# Shaping a nanobody against ribosomal protein uL22

The starting design is a nanobody that lays its three CDR loops and part of its framework across a largely helical face of large ribosomal subunit protein uL22. All structures and outcomes here are computed, and none has been tested experimentally.

Target: MEAKAIAKYVRMSPMKVKIVLDLIRGKNVNEAFAILQYTPKDAAVVINKVLKSAVANAENNFNLDGNRLYVSEAYAGQGPTLKRFQPHAQGRAFSIKKRSSHITVIVKERD

Starting design: DVQLVESGGGLVQPGGSLRLSCAASGFTSSIWLLGWFRQAPGKEREFIGGIFVKGGRAYYAVSVKGRFTISRDNSKNTLYLQMNSLRPEDTAVYYCAALEDSPGGSGDMDIYWGQGTLVTVSS

Backbone model:
Amino acid sequence: MEAKAIAKYVRMSPMKVKIVLDLIRGKNVNEAFAILQYTPKDAAVVINKVLKSAVANAENNFNLDGNRLYVSEAYAGQGPTLKRFQPHAQGRAFSIKKRSSHITVIVKERD
Amino acid sequence: DVQLVESGGGLVQPGGSLRLSCAASGFTSSIWLLGWFRQAPGKEREFIGGIFVKGGRAYYAVSVKGRFTISRDNSKNTLYLQMNSLRPEDTAVYYCAALEDSPGGSGDMDIYWGQGTLVTVSS
Repeated sequence: MEAKAIAKYVRMSPMKVKIVLDLIRGKNVNEAFAILQYTPKDAAVVINKVLKSAVANAENNFNLDGNRLYVSEAYAGQGPTLKRFQPHAQGRAFSIKKRSSHITVIVKERD
Repeated sequence: DVQLVESGGGLVQPGGSLRLSCAASGFTSSIWLLGWFRQAPGKEREFIGGIFVKGGRAYYAVSVKGRFTISRDNSKNTLYLQMNSLRPEDTAVYYCAALEDSPGGSGDMDIYWGQGTLVTVSS
């Protein structure tokens, strides 16, 4: 039995998110929360919220024991990239890209 | 300037061991993780594990847990990757990396890469 949480349209690059998700994948949820304490604030806040939601879903919806949960899956998908155009003196617009991510965390009881 | 130079790669038989070194210099206080990545031909670069600069504790990706050990010698500014029980699928270019928390809100994190060192696991 597994529980899932998703954060969509997170304003962080998939590469940064993916490294942090790789650190927590396969860890017991208590260890995963400890790892997030050493992670830079902006990534840690978002991933901590997603992990908390997944744990809450597991406990509330499936009556799973939070002390037995581990991160079974953790991945980031590419969200929309917002292109913005700025006027330029040569009459040519150029774009600025802002990347976003969709973050999924799935927790499961260890046997 | 952050500089990372890997060494210790080479040819090793399956079941063998190899120790990679990464000489590091130019670190700033914003570096939060020192890590190892690898890239097999035709595949994406894969995170292996790393050491948090704060606290000094190492964490590993599931694919290498129990076989690889990451350690750091602060007196020599050197990061190590001890690889045991090597398999042909561990064949890759291994990269040392330093992750910097980006100041000023212009981007995410900055990643500084070494040039890589080739490890070949073959009979």

Numbering runs sequentially along each chain, not by an antibody scheme. Framework residues Phe37 and Phe47 meet target Ile19, Asp22 and Leu23. CDR1 rests on target Thr39 and Pro40, CDR2 covers target Leu23, Glu31, Ile35 and Tyr38, and CDR3 reaches target Met15, Lys16 and Ile19. Every substitution is in the binder, and each variant is compared with the parent sequence, the best design so far.

## CDR2 and the surface from Glu31 to Tyr38

Binder Phe52 touches target Leu23, Ile35 and Tyr38, while binder Tyr59 touches target Glu31 and Ile35. What does F52Y/Y59F do?

Result: Predicted affinity decreases sharply, and the model cannot place the binder reliably. Burying a hydroxyl at position 52 may be costly, but neither substitution is isolated.

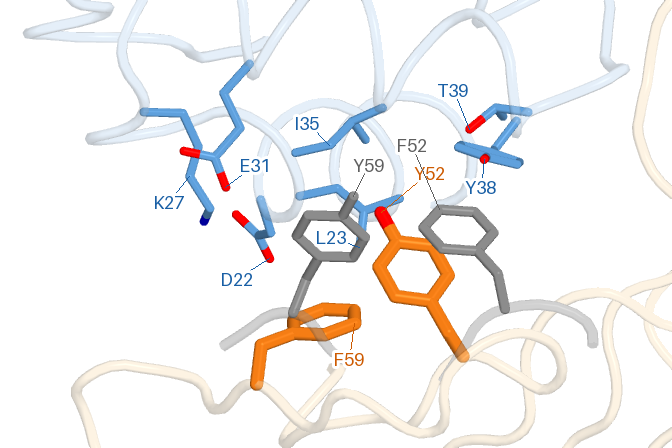
F52Y/Y59F, with old side chains gray, new ones orange and target residues, including Leu23, Glu31, Ile35 and Tyr38, blue. Here and below, any dashes link polar atoms that lie close in one sampled model; the text counts only contacts that most of the models share.

Binder Arg57 only grazes target Glu31, which binder Tyr59 lies against. How does R57F/Y59K fare?

Result: The variant is far more likely to bind, by the model, and becomes the parent sequence. Phe57 meets target Tyr38, and Lys59 forms a salt bridge with target Glu31 while lying along Ile35. Plausibly, both ring and charge now have better partners. Binder Trp32 also gains target Leu23, and the backbones of binder Gly107 and Asp108 hydrogen-bond to target Ser13 and Lys16, respectively.

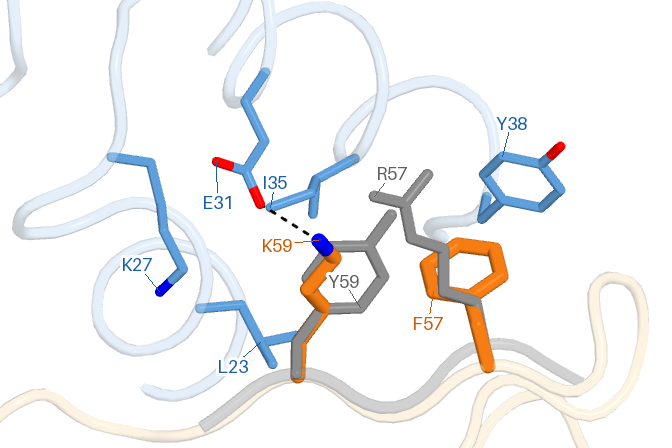
R57F/Y59K beside target Glu31, Ile35 and Tyr38.

Binder Lys59 pairs with target Glu31, whereas binder Ser102 has no lasting contact. What follows from K59Y/S102G?

Result: The pair is computed to be strongly unfavorable, with no dependable placement. Losing the salt bridge is a likely contributor.

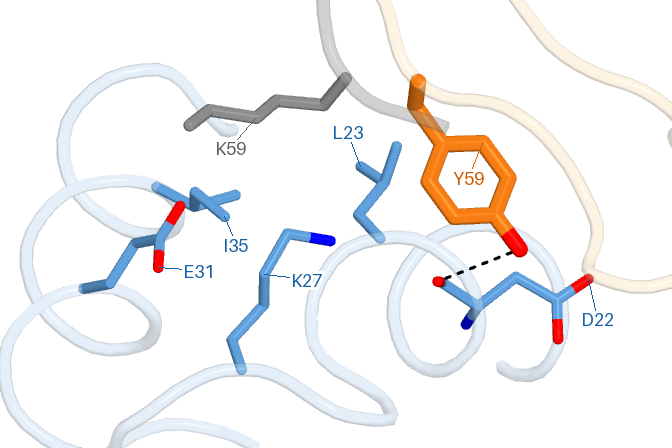
K59Y near target Lys27, Glu31 and Ile35.

Binder Lys54 brushes target Tyr38, and binder Ile111 touches target Met15. What about K54R/I111V?

Result: Predicted affinity increases, and both substitutions enter the parent sequence. Arg54 lies against target Tyr38 and hydrogen-bonds to the backbone of target Gln37, a double role that probably suits its flat guanidinium group. Val111 keeps target Met15, now joined by binder Phe37 and Trp113. Either substitution could supply the gain.

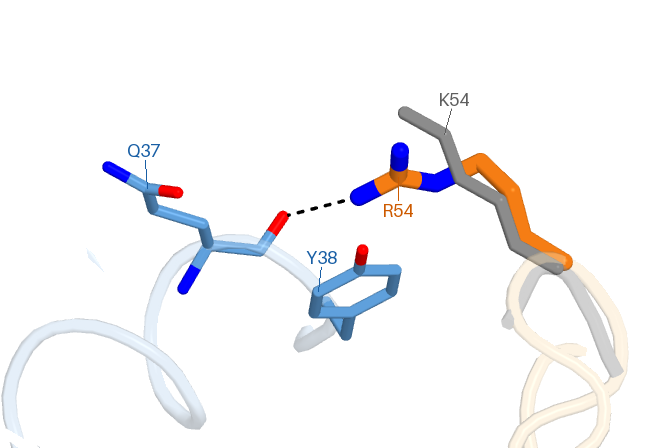
K54R beside target Gln37 and Tyr38.

Target Tyr38 contacts binder Phe57 and, faintly, binder Gly55. What happens with G55I/F57R?

Result: By the model, this variant is much less likely to bind. Ile55 reaches target Tyr38, but Arg57 finds no steady partner, binder Arg54 loses both its contacts, and binder Asp101 loses a salt bridge to target Lys16. The new contact apparently cannot repay these losses.

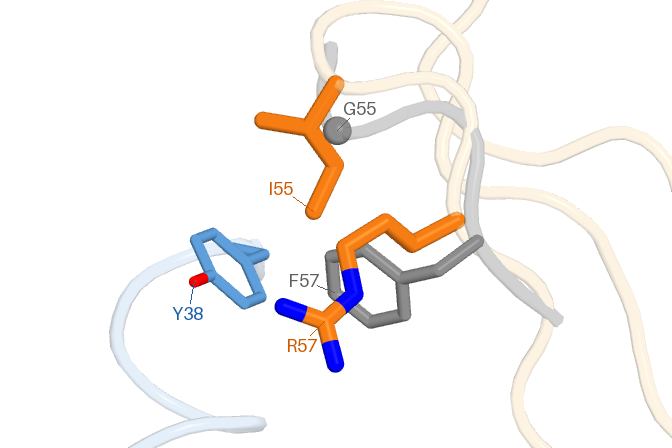
G55I/F57R around target Tyr38.

## The central hydrophobic patch and CDR3

Binder Trp32 spans target Leu23, Thr39 and Pro40, and the backbone of binder Asp108 bonds to target Lys16. How does W32L/D108T compare?

Result: There is a large decrease in predicted affinity, and the binding geometry is uncertain. Leucine may be too small to cover what the indole ring covers.

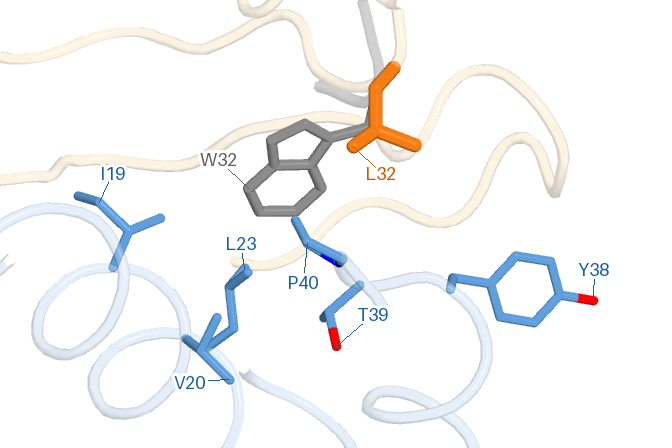
W32L, overlaid on the parent's pose, near target Leu23, Thr39 and Pro40.

With binder Lys59 on target Glu31 and Ile35, and binder Val111 on target Met15, what does K59Y/V111I do?

Result: It is computed to be highly unfavorable, and no trustworthy complex emerges. Tyrosine cannot supply the charge, which may matter more than the added carbon at position 111.

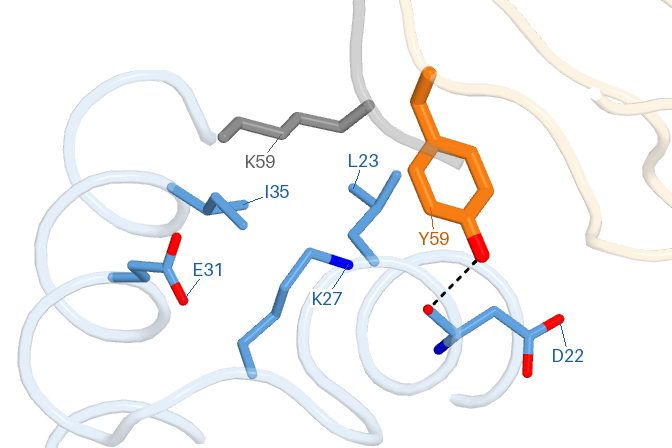
K59Y among target Leu23, Glu31 and Ile35.

Binder Phe52 sits among target Leu23, Ile35, Tyr38 and Thr39, while binder Asp108 bonds to target Lys16. What comes of F52V/D108E?

Result: Predicted affinity decreases steeply. Val52 keeps only target Leu23 and Tyr38, and binder Lys59 and Tyr60 lose their polar links to target Glu31 and Lys27. Glu108 retains its bond and adds one to the backbone of target Arg99, so suspicion falls on the smaller residue at 52.

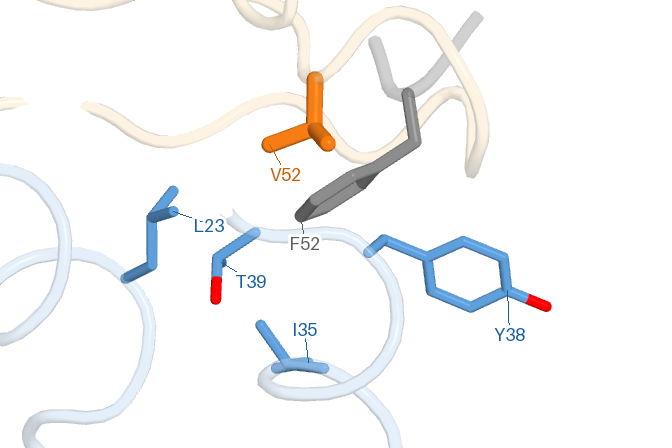
F52V among target Leu23, Ile35, Tyr38 and Thr39.

What if that same Phe52 changes along with binder Met109, which touches target Met15 and Lys16, in F52L/M109L?

Result: The model makes this variant far less likely to bind. Leu109 keeps both partners, but Leu52 misses target Ile35 and Thr39, and binder Phe57 shifts from target Tyr38 to Lys27 and Ile35. Position 52 seems to need the ring's shape as well as its hydrophobicity.

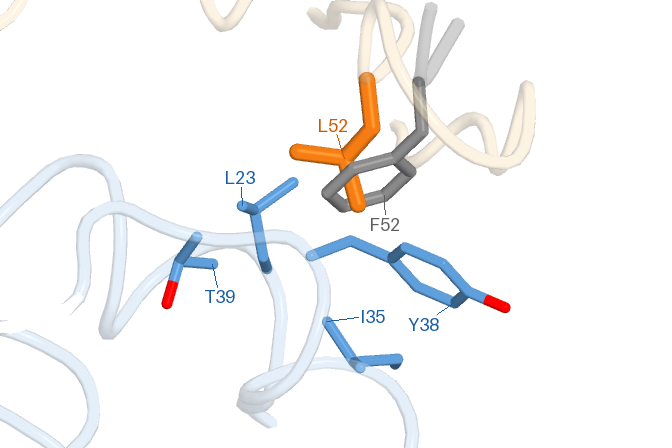
F52L among target Leu23, Ile35, Tyr38 and Thr39.

## The polar contacts of CDR2 and CDR3

Binder Arg54 holds target Gln37 and Tyr38, and binder Lys59 pairs with target Glu31. Where does R54K/K59Y lead?

Result: The combination is computed to be very unfavorable, leaving the binder's position unresolved. Both polar anchors are probably weakened.

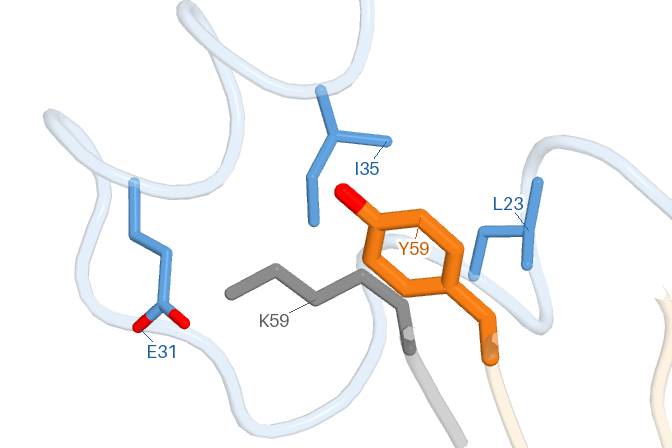
K59Y beside target Leu23, Glu31 and Ile35.

The backbone of binder Gly107 bonds to target Ser13 and Lys16. What happens when it changes together with the salt-bridging Lys59, in K59N/G107W?

Result: Predicted affinity decreases greatly. Asn59 hydrogen-bonds to target Lys27, Trp107 leans on target Arg11 and Lys98, and binder Asp108 loses its backbone bond. The new contacts appear to be poor replacements.

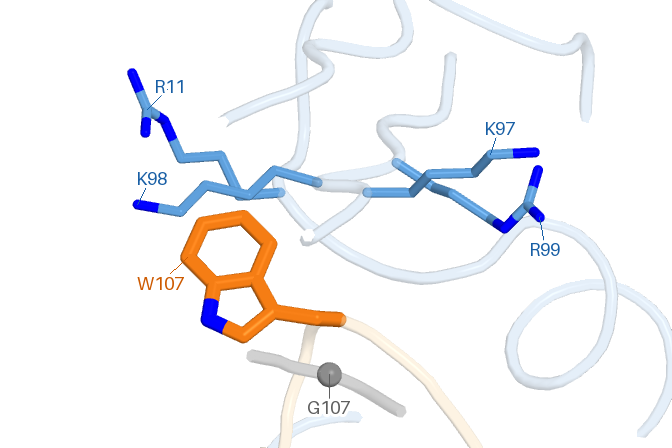
G107W near target Arg11 and Lys98, with the parent overlaid on the new pose.

Binder Arg54 engages target Gln37 and Tyr38, and binder Gly55 skims that tyrosine. How does R54F/G55I fare?

Result: Binding is much less likely, by the model, which settles on no clear arrangement. One possible cause is that phenylalanine cannot donate arginine's hydrogen bond.

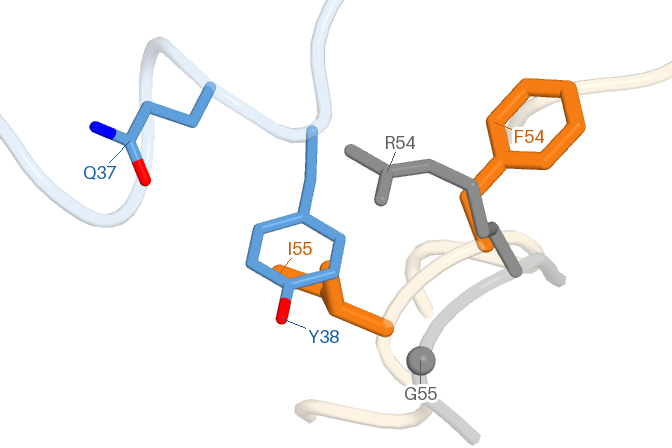
R54F/G55I, overlaid on the parent's pose, beside target Gln37 and Tyr38.

And R54Y/G107Y, which replaces the binder's links to target Gln37 and Ser13?

Result: Predicted affinity decreases markedly. With no reliable structure, contacts cannot tell us which tyrosine is responsible.

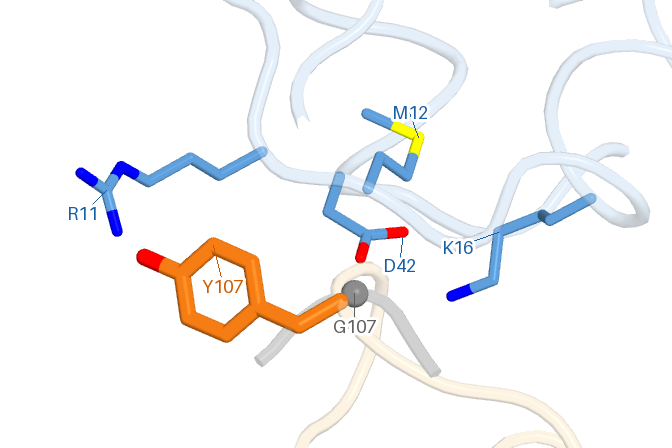
G107Y, overlaid on the parent's pose, near target Arg11, Met12 and Lys16.

Binder Gly55 scarcely meets target Tyr38, while binder Gly107 bonds to target Ser13 and Lys16. What does G55K/G107M bring?

Result: It is computed to be strongly unfavorable. Lys55 reaches target Tyr38 and Met107 reaches target Arg11, but binder Phe52 loses target Leu23 and Thr39, and binder Phe37 loses target Met15. Added bulk at the edges may loosen the center.

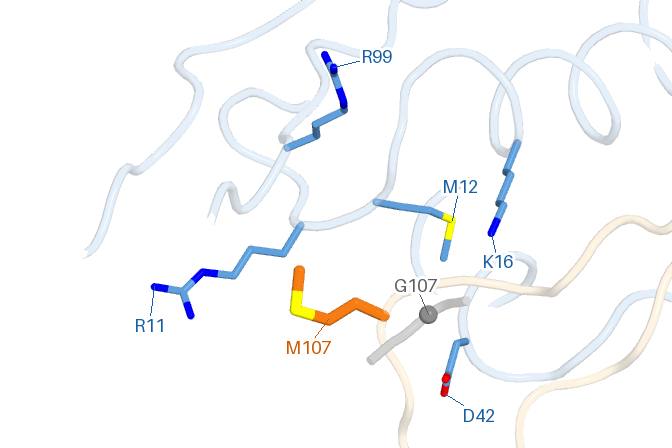
G107M near target Arg11, Met12 and Lys16.

## Packing along the target's helices

Binder Phe57 rests on target Tyr38, and binder Lys59 on target Glu31 and Ile35. What is the effect of F57A/K59Y?

Result: The variant is less likely to bind, by the model. Ala57 has no lasting contact, and Tyr59 keeps target Ile35 without the salt bridge. Both losses probably count, though the contacts do not explain why this drop is milder than in the other K59Y variants.

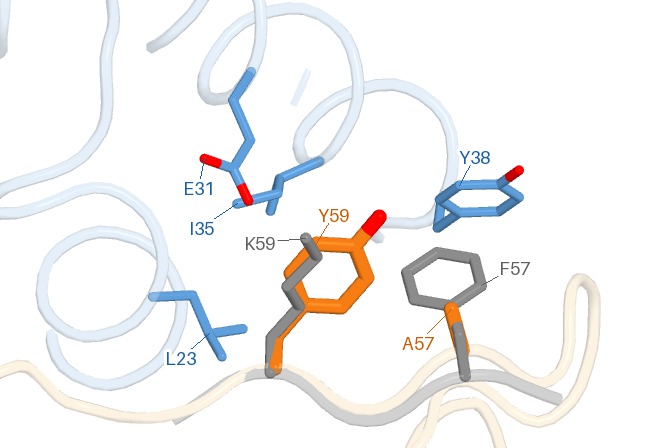
F57A/K59Y beside target Glu31, Ile35 and Tyr38.

Binder Leu99 touches target Ile19, and binder Ser106 has no regular partner. What about L99I/S106D?

Result: Predicted affinity decreases. Ile99 keeps its contact and Asp106 forms a salt bridge with target Lys98, but binder Phe37, Phe47 and Phe52 lose target Met15, Ile19 and Thr39, respectively. The outlying charge pair seems to be worth less than that packing.

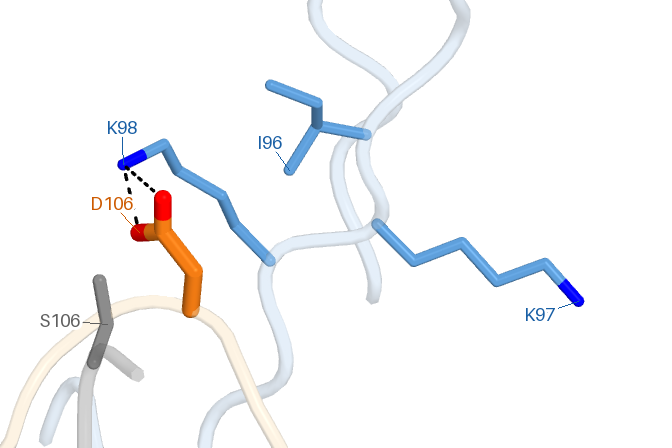
S106D near target Lys98, with the parent overlaid on the new pose.

Binder Leu99 and Val111 meet target Ile19 and Met15, respectively. How does L99I/V111W turn out?

Result: The pair is computed to be highly unfavorable, with no convincing placement. Since Ile99 permits a defined complex in the previous variant, crowding by tryptophan is the likelier cause.

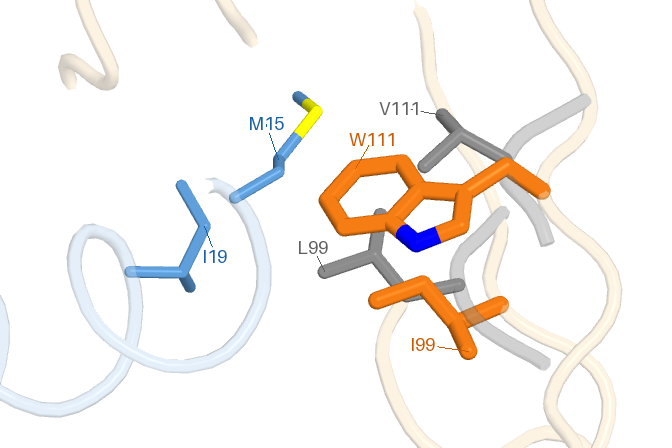
L99I/V111W, overlaid on the parent's pose, beside target Met15 and Ile19.

Binder Trp32 and Phe52 share target Leu23 and Thr39. What does W32V/F52Y do?

Result: The model finds it far less likely to bind and cannot orient it with confidence. Valine may leave a gap while tyrosine adds a poorly accommodated hydroxyl.

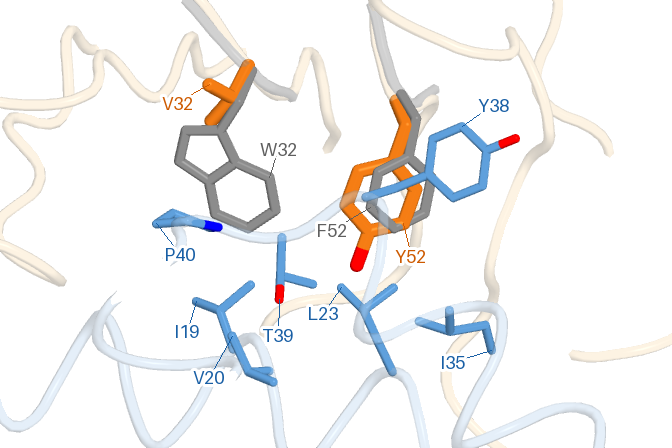
W32V/F52Y, overlaid on the parent's pose, near target Leu23, Ile35, Tyr38 and Pro40.

## The whole interface

The best design carries K54R/R57F/Y59K/I111V. Its predicted affinity is far above that of the start, and its interface is modelled with confidence.

Final design: DVQLVESGGGLVQPGGSLRLSCAASGFTSSIWLLGWFRQAPGKEREFIGGIFVRGGFAKYAVSVKGRFTISRDNSKNTLYLQMNSLRPEDTAVYYCAALEDSPGGSGDMDVYWGQGTLVTVSS

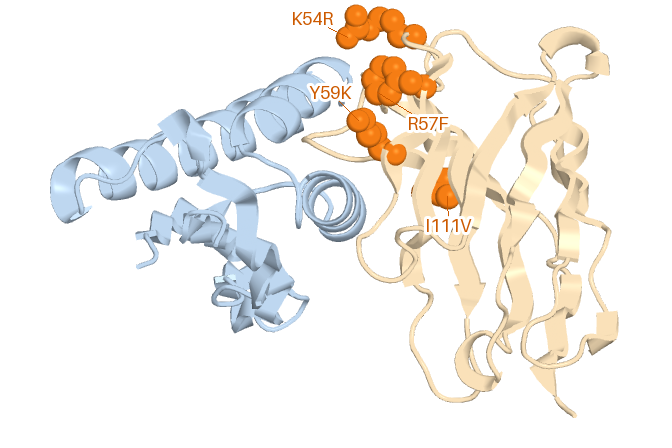
The final complex, with the target pale blue, the binder pale orange and the substituted side chains as orange spheres.

Because substitutions come in pairs, preferences at single positions remain inferences. The predictions favor an aromatic center, with binder Trp32 and Phe52 covering target Leu23, Ile35, Tyr38, Thr39 and Pro40. Around it they favor a positive Lys59 facing target Glu31, an aromatic Phe57 on target Tyr38, and Arg54 donating a hydrogen bond to the backbone of target Gln37.

In CDR3, they favor Gly107, whose backbone approaches target Ser13 and Lys16, and a compact Val111 sharing target Met15 with the framework's aromatic residues. They disfavor shrinking positions 32 or 52, adding a hydroxyl at 52, removing the charge at 59, adding bulk at 55, 107 or 111, and gaining peripheral contacts at the expense of central packing.